# Nanobody variants against an anti-sigma factor antagonist

A helical glutamine stood out in this site on the anti-sigma factor antagonist from Nitrospinota: in the starting complex, the nanobody both packed against it and hydrogen-bonded to it through the backbone of CDR1. Nothing was measured in the lab; the structures and outcomes all came from a prediction model.

Target: MASQGIEIAKANNNGIVSLSLKGYMDMNSSPDVREVLTQHFGGGTKAIIVDLSEVPYIDSSGIATLVEGLQWSHSSEKKFRLVGLTPTVKDIFEIARLLQVFEVFGTLEEATQGV

Starting nanobody: QVQLVESGGGLVQPGGSLRLSCAASGFIPLLFRFFAMGWFRQAPGQGLEAVAAISGDGGTTYYADSVKGRFTISRDNSKNTLYLQMNSLRAEDTAVYYCAAESHIDYILGGEIMYWGQGTLVTVSS

In silico complex, binder last:
């Protein structure tokens, strides 16, 4: 049975965790993203990088999920970085005044530098 | 590190009032507003009870039936502070009161608690 939600592909390279998301980040899918993120809160995680390049839309639930990850990372002195904001998601981030809050990069390679 | 520190507890007679404060520190600037906040209490020998909660922007509140009309939750996002005004106090309000933060601005008691305070004791007794 196919899930009604977001596809999440995960990789961990020496504590640099990347999550590649495909689909909408909304009230139906954000709990799944949160569950995967929280698996990496703590331990040997140095950075969490969330690739949003296949996320065409995000609502307040999705924003809250990313804010949780950012605040956790700040509290733990770890990096939390975003990659590939689509035009619609970037506009939403601008309206919510989040572009000044998150570290945003064009590519995964750029987001892993300095980690 | 995020820290939540409660203050304002103490001994008060039935019918009296107290105002609890919760000072938050360690939040990234401008992010306190993204956390719903709540007050929980635990009476001696009892489980933890949700008392009141407030959304990140302050627009939505929740109160337990036992405190409706007597308690008012509020927040000041410019000071990273949460408040609980407790009026018409009763002996059954005696408990340790804890401040708590959720990460979801649109949720009240629907998400998981990310941060807890250490608690402040309120005793309502003659």
């Amino acid at each position: 049975m196919a899930s009604q939600g977001i596809e999440i592909a995960k990789a961990n390279n020496n504590g640099i965790v990347s999550l590649s998301l495909k689909g909408y980040m909304d009230m139906n899918s954000s709990p799944d993203v949160r569950e995967v993120l929280t698996q990496h809160f703590g331990g040997g995680t140095k950075a969490i990088i969330v690739d949003l390049s296949e996320v065409p839309y995000i609502d307040s639930s999705g924003i809250a999920t990313l804010v949780e990850g950012l605040q956790w990372s700040h509290s733990s002195e770890k990096k939390f970085r975003l990659v590939g904001l689509t035009p619609t998601v970037k506009d939403i981030f601008e309206i919510a005044r989040l572009l000044q809050v998150f570290e945003v990069f064009g590519t995964l390679e750029e987001a892993t530098q300095g980690v | 590190q995020v820290q939540l520190v409660e203050s304002g507890g103490g001994l008060v007679q039935p019918g009296g009032s107290l105002r609890l404060s919760c000072a938050a520190s360690g939040f990234i600037p401008l992010l306190f507003r993204f956390f719903a906040m709540g007050w929980f209490r635990q009476a001696p020998g009892q489980g933890l009870e949700a008392v009141a909660a407030i959304s990140g922007d302050g627009g939505t509140t929740y109160y337990a039936d036992s405190v409706k009309g007597r308690f008012t939750i509020s927040r000041d996002n410019s000071k990273n502070t949460l408040y609980l005004q407790m009026n018409s106090l009763r002996a059954e309000d005696t408990a340790v009161y804890y401040c708590a933060a959720e990460s979801h601005i649109d949720y009240i008691l629907g998400g998981e608690i990310m941060y807890w305070g250490q608690g402040t004791l309120v005793t309502v007794s003659s």

Numbering runs sequentially along each chain and follows no antibody scheme. The glutamine was target Q71. Around it, CDR1 covered target V67, L70, H74, L98 and V101, while CDR3 met a more polar stretch including R34, S60, A64 and E68. Each mutant was built on and compared with the baseline, the best design up to that point.

## I28S

The predicted effect of I28S on binding, judged against the baseline, was a reduction. In CDR1, I28 had rested against target L70, Q71 and H74, with its backbone hydrogen-bonded to Q71. The mutant could not be placed reliably, but a small, polar serine would presumably leave much of that surface uncovered. Isoleucine stayed.

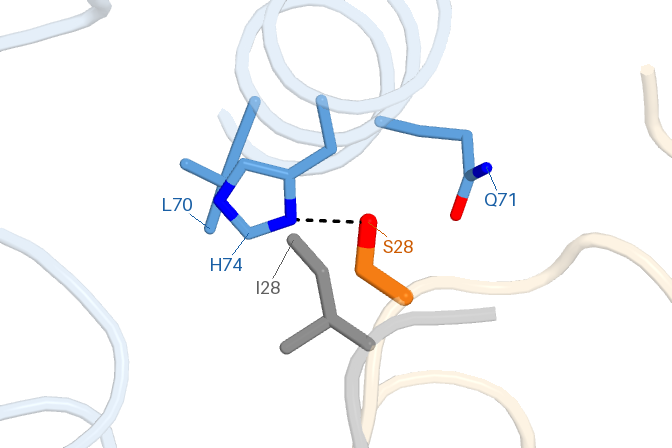
I28S beside target L70, Q71 and H74, with the old side chain gray, the new one orange and the target residues blue. In every panel, a dashed line is a polar contact in that particular model; the text follows the consensus of the predictions, so the two can differ.

## F35W

Variant F35W behaved in the model as a binder roughly equivalent to the baseline. This CDR1 phenylalanine had touched target V67, and the larger tryptophan also reached E68 and Q71. Elsewhere, binder S103 gained contact with target A64, while binder D106 lost its hydrogen bond to S60 and binder M114 left W72. The gains and losses may have cancelled, and the edit was not kept.

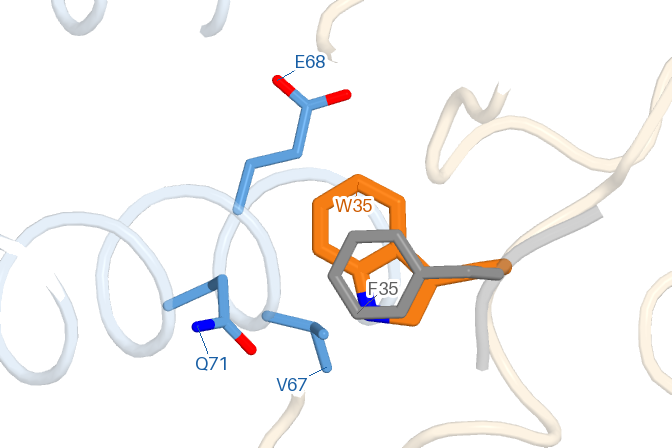
F35W with target V67, E68 and Q71.

## H104Y

By the model's reckoning, H104Y was a weaker binder than the baseline. The CDR3 histidine had sat against target A64, and the tyrosine mutant gave no dependable pose. A longer ring may have been hard to fit so close to the helix. Histidine was retained.

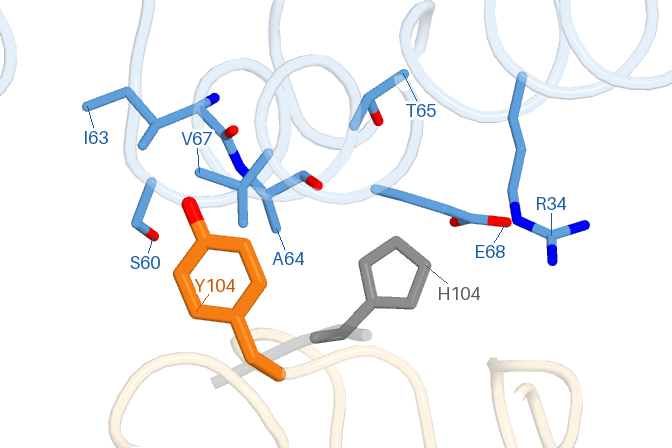
H104Y laid onto the earlier design's pose, with target R34, S60, A64, T65 and E68.

## E112R

With E112R, the nanobody was predicted to grip the target better. The local chemistry did not explain this, since the CDR3 glutamate had formed a salt bridge with target R34 and arginine put a like charge there instead. The benefit may have come from the loop resettling: binder S103 met target A64, and binder H104 packed against and hydrogen-bonded to target S60, which lost its bond to binder D106. This mutant became the baseline.

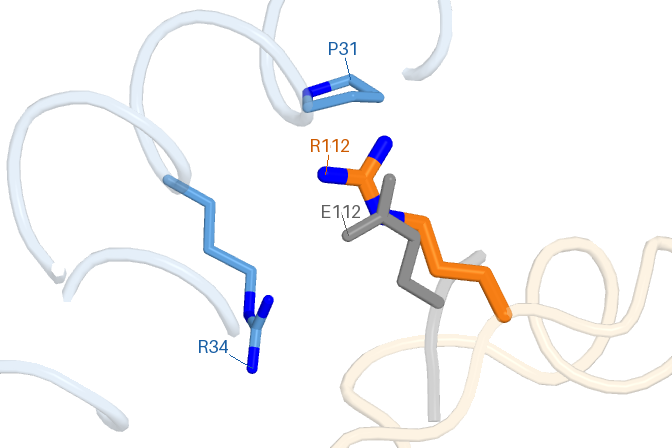
E112R near target P31 and R34, with the old binder laid onto the new pose.

## I28L

It seemed that I28L left predicted affinity about where it was. Leucine kept the packing against target L70 and H74 and the backbone bond to Q71, though it no longer packed against Q71, and some CDR3 contacts shifted. Set beside the serine result, this suggested that hydrophobic bulk mattered more here than exact branching. The baseline kept I28.

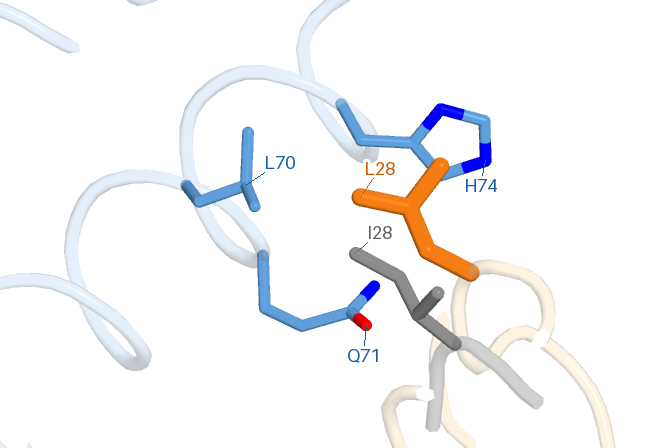
I28L with target L70, Q71 and H74.

## I113P

For I113P, computed binding to the target was higher. Neither residue at this CDR3 position made a lasting target contact, so the effect was probably indirect, perhaps through proline restricting the loop's backbone. Around target R34, binder E102 gained a salt bridge, binder Y107 gained packing, and the like charge of binder R112 was no longer close. Binder H104 gave up its hold on target S60. The proline was carried forward with R112.

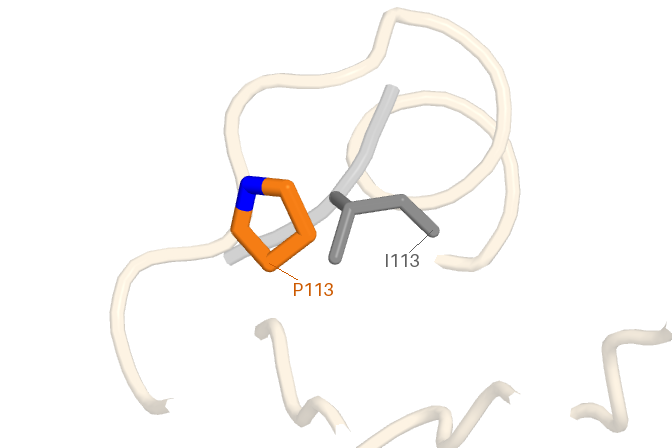
I113P, with no target residue near enough to be drawn.

## S103F

The modelled effect of S103F on binding was a large reduction. This CDR3 serine had fitted against target A64 and E68 while hydrogen-bonding to R34 and E68. The mutant had no trustworthy pose, but phenylalanine lacks the hydroxyl and probably needed more room than the helix allowed. The edit was dropped.

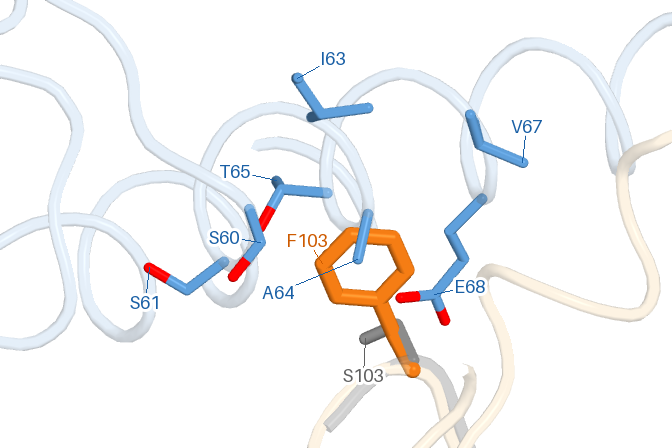
S103F laid onto the earlier design's pose, with target residues including A64, T65, V67 and E68.

## I28S/S103M

Variant I28S/S103M behaved as a severely compromised binder in the prediction. It removed both the CDR1 isoleucine that had covered target L70, Q71 and H74 and the CDR3 serine that had bonded to R34 and E68, and no reliable complex emerged. I28S had already hurt alone, so methionine's share was uncertain, although the result fitted a need for something small and polar at binder position 103. Neither edit was kept.

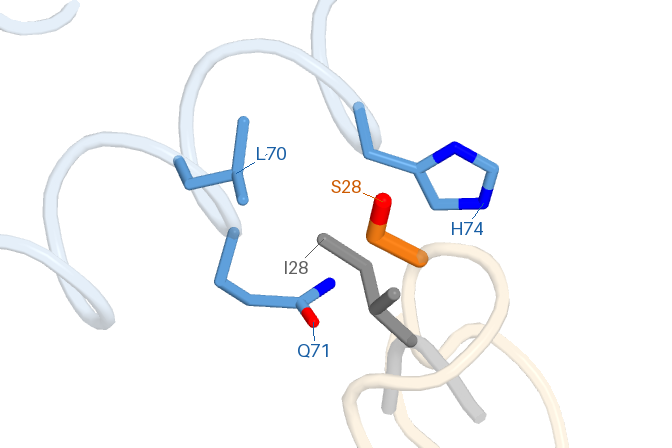
The I28S edit of I28S/S103M, with target L70, Q71 and H74.

## Y107R

As the model judged it, Y107R was a weaker binder than the baseline. The CDR3 tyrosine had lain against target R34. Arginine still packed there but brought its own positive charge alongside. Aromatic rings pair well with arginine, so a favorable contact had plausibly been traded for repulsion. The baseline was unchanged.

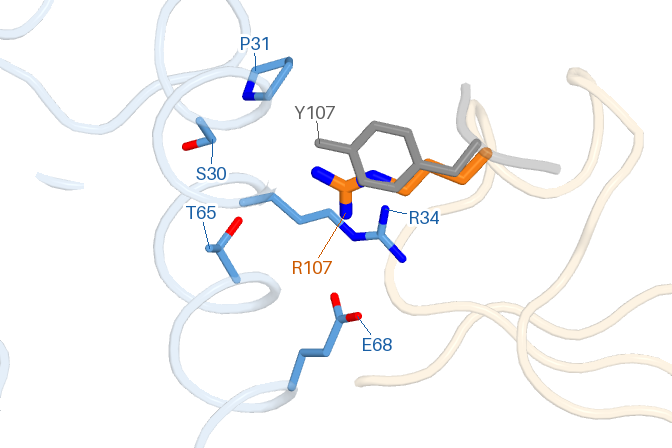
Y107R with target S30, P31, R34, T65 and E68.

## G26S

With G26S, the nanobody was expected to grip the target worse. The backbone of this CDR1 glycine had hydrogen-bonded to target Q71, whereas serine only grazed that residue. Glycine can adopt backbone angles that other residues find costly, and the bond may have depended on that freedom. Glycine stayed.

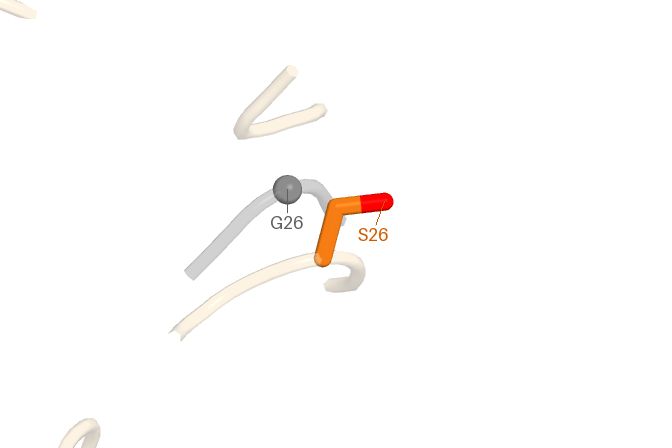
G26S, with no target residue close enough to be shown.

## F27M/F34L

It appeared that F27M/F34L left predicted affinity far lower. In CDR1, binder F27 had leaned on target Q71, and binder F34 had covered the hydrophobic cluster of target I63, V67 and L98. The mutant could not be positioned with confidence. Both replacements were still hydrophobic, which hinted that ring size or shape mattered, but the loss could not be assigned to either edit. Both phenylalanines were retained.

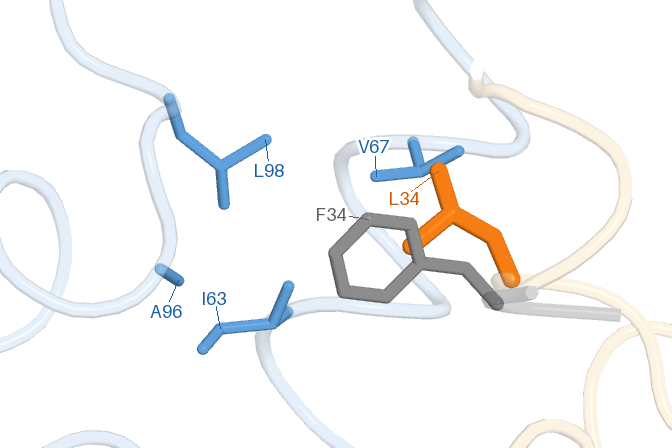
The F34L edit of F27M/F34L laid onto the earlier design's pose, with target I63, V67, A96 and L98.

## E102D

For E102D, modelled binding was higher. Like the glutamate before it, this CDR3 aspartate formed a salt bridge with target R34 while lying near the like charge of target E68. What changed was next door: binder S103 gained a backbone hydrogen bond to target E68, and binder H104 gained a hydrogen bond to target T65. The shorter acid may have drawn the loop closer to the helix while preserving the bridge. This mutant became the baseline.

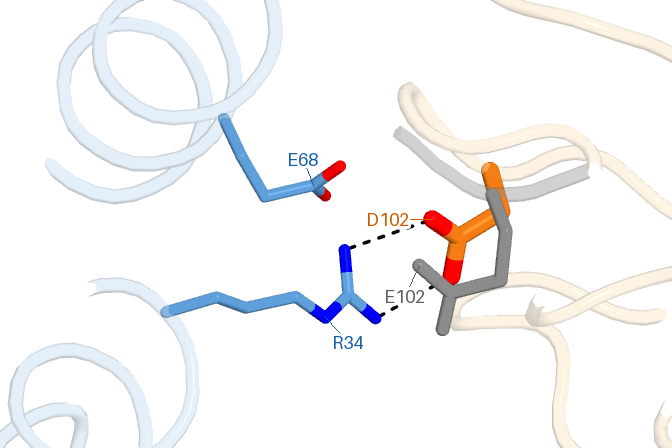
E102D with target R34 and E68.

## F35N

Judged against the baseline, the computed effect of F35N was a reduction in binding. The CDR1 ring had by now been resting on target V67 and Q71, whereas asparagine made no persistent contact. The backbone bond from binder S103 to target E68 also disappeared. Since tryptophan had been tolerated, the position seemed to need a large, mostly nonpolar side chain. F35 stayed.

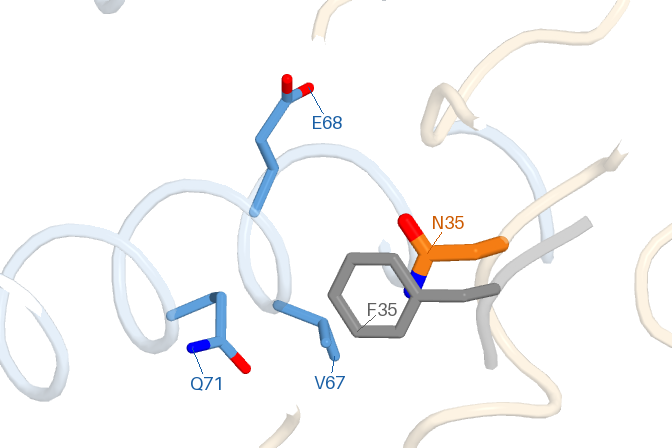
F35N with target V67, E68 and Q71.

## L30G/Y107W

Variant L30G/Y107W behaved as an improved binder in the model. Binder position 30, in CDR1, had no consistent target contact as either leucine or glycine. In CDR3, tryptophan kept the tyrosine's packing against target R34 and extended it to P31. The broader ring offered a natural explanation, but neither edit was tested alone, and glycine could have helped by changing how CDR1 lay. Both were carried forward.

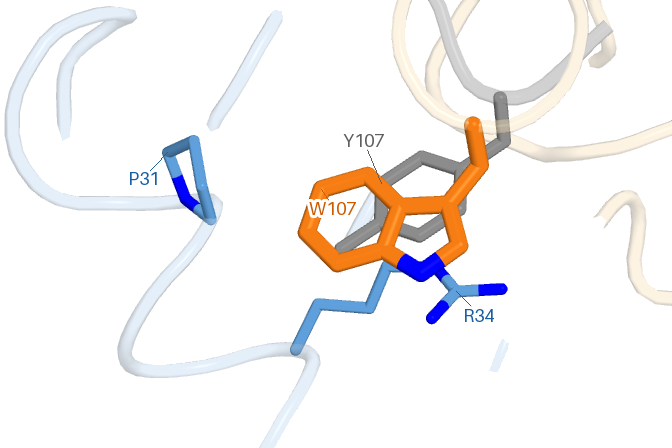
The Y107W edit of L30G/Y107W, with target P31 and R34.

## H104F

By the model's reckoning, H104F bound more weakly than the baseline. At this stage the CDR3 histidine lay against target S30, P31 and R34 and hydrogen-bonded to T65. Phenylalanine could not make that bond and settled against A64 and T65 instead. Binder F35 also lost contact with target E68, as did binder M114 with target T38. Together with the tyrosine result, this suggested that a compact, polar ring suited the position. The edit was dropped.

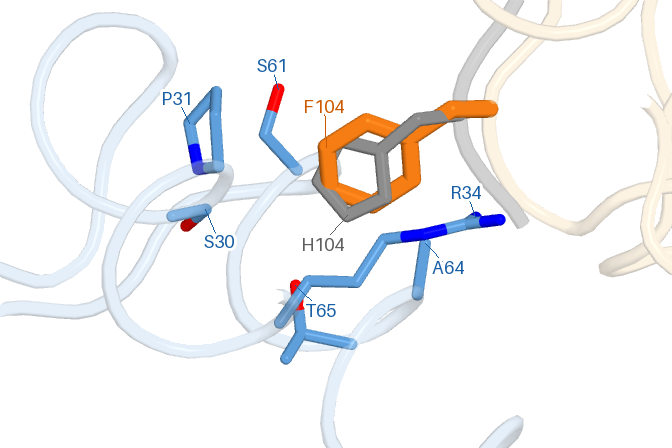
H104F with target S30, P31, R34, S61, A64 and T65.

## L30G/E102D/Y107W/E112R/I113P

The best design of the series carried L30G/E102D/Y107W/E112R/I113P. It was predicted to bind far better than the start, and its interface was modelled with confidence.

Final nanobody: QVQLVESGGGLVQPGGSLRLSCAASGFIPGLFRFFAMGWFRQAPGQGLEAVAAISGDGGTTYYADSVKGRFTISRDNSKNTLYLQMNSLRAEDTAVYYCAADSHIDWILGGRPMYWGQGTLVTVSS

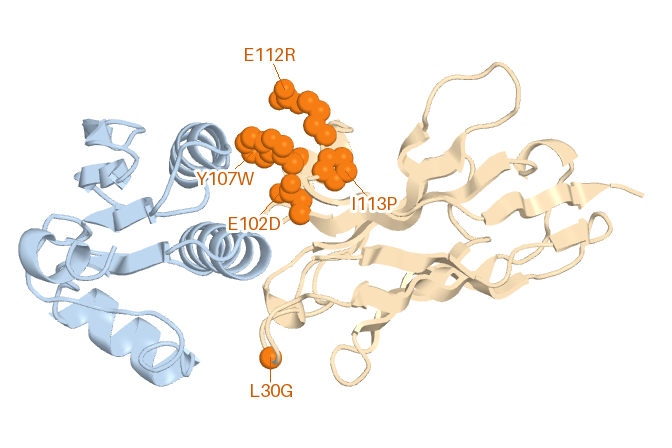
The whole final complex, with the target pale blue, the binder pale orange and the side chains that differ from the start as orange spheres.

## What this target wanted from a binder

In CDR1, the predictions favored hydrophobic cover for the helix bearing target V67, L70 and Q71. That meant isoleucine or leucine at binder position 28, phenylalanine or tryptophan at 35, and the phenylalanines at 27 and 34, which were tested only as a pair. Glycine was preferred to serine at 26, where the backbone bonded to target Q71.

In CDR3, they favored compact polar residues facing target R34, T65 and E68: a short acid at binder position 102, serine at 103 and histidine at 104. An aromatic ring at 107 suited the surface of target R34. Arginine at binder position 112 and proline at 113 helped without steady target contacts in the final complex, probably by shaping the loop.

The predictions argued against small polar replacements at binder positions 28 and 35, bulk at 103, six-membered rings at 104, and a positive charge at 107 pressed against target R34.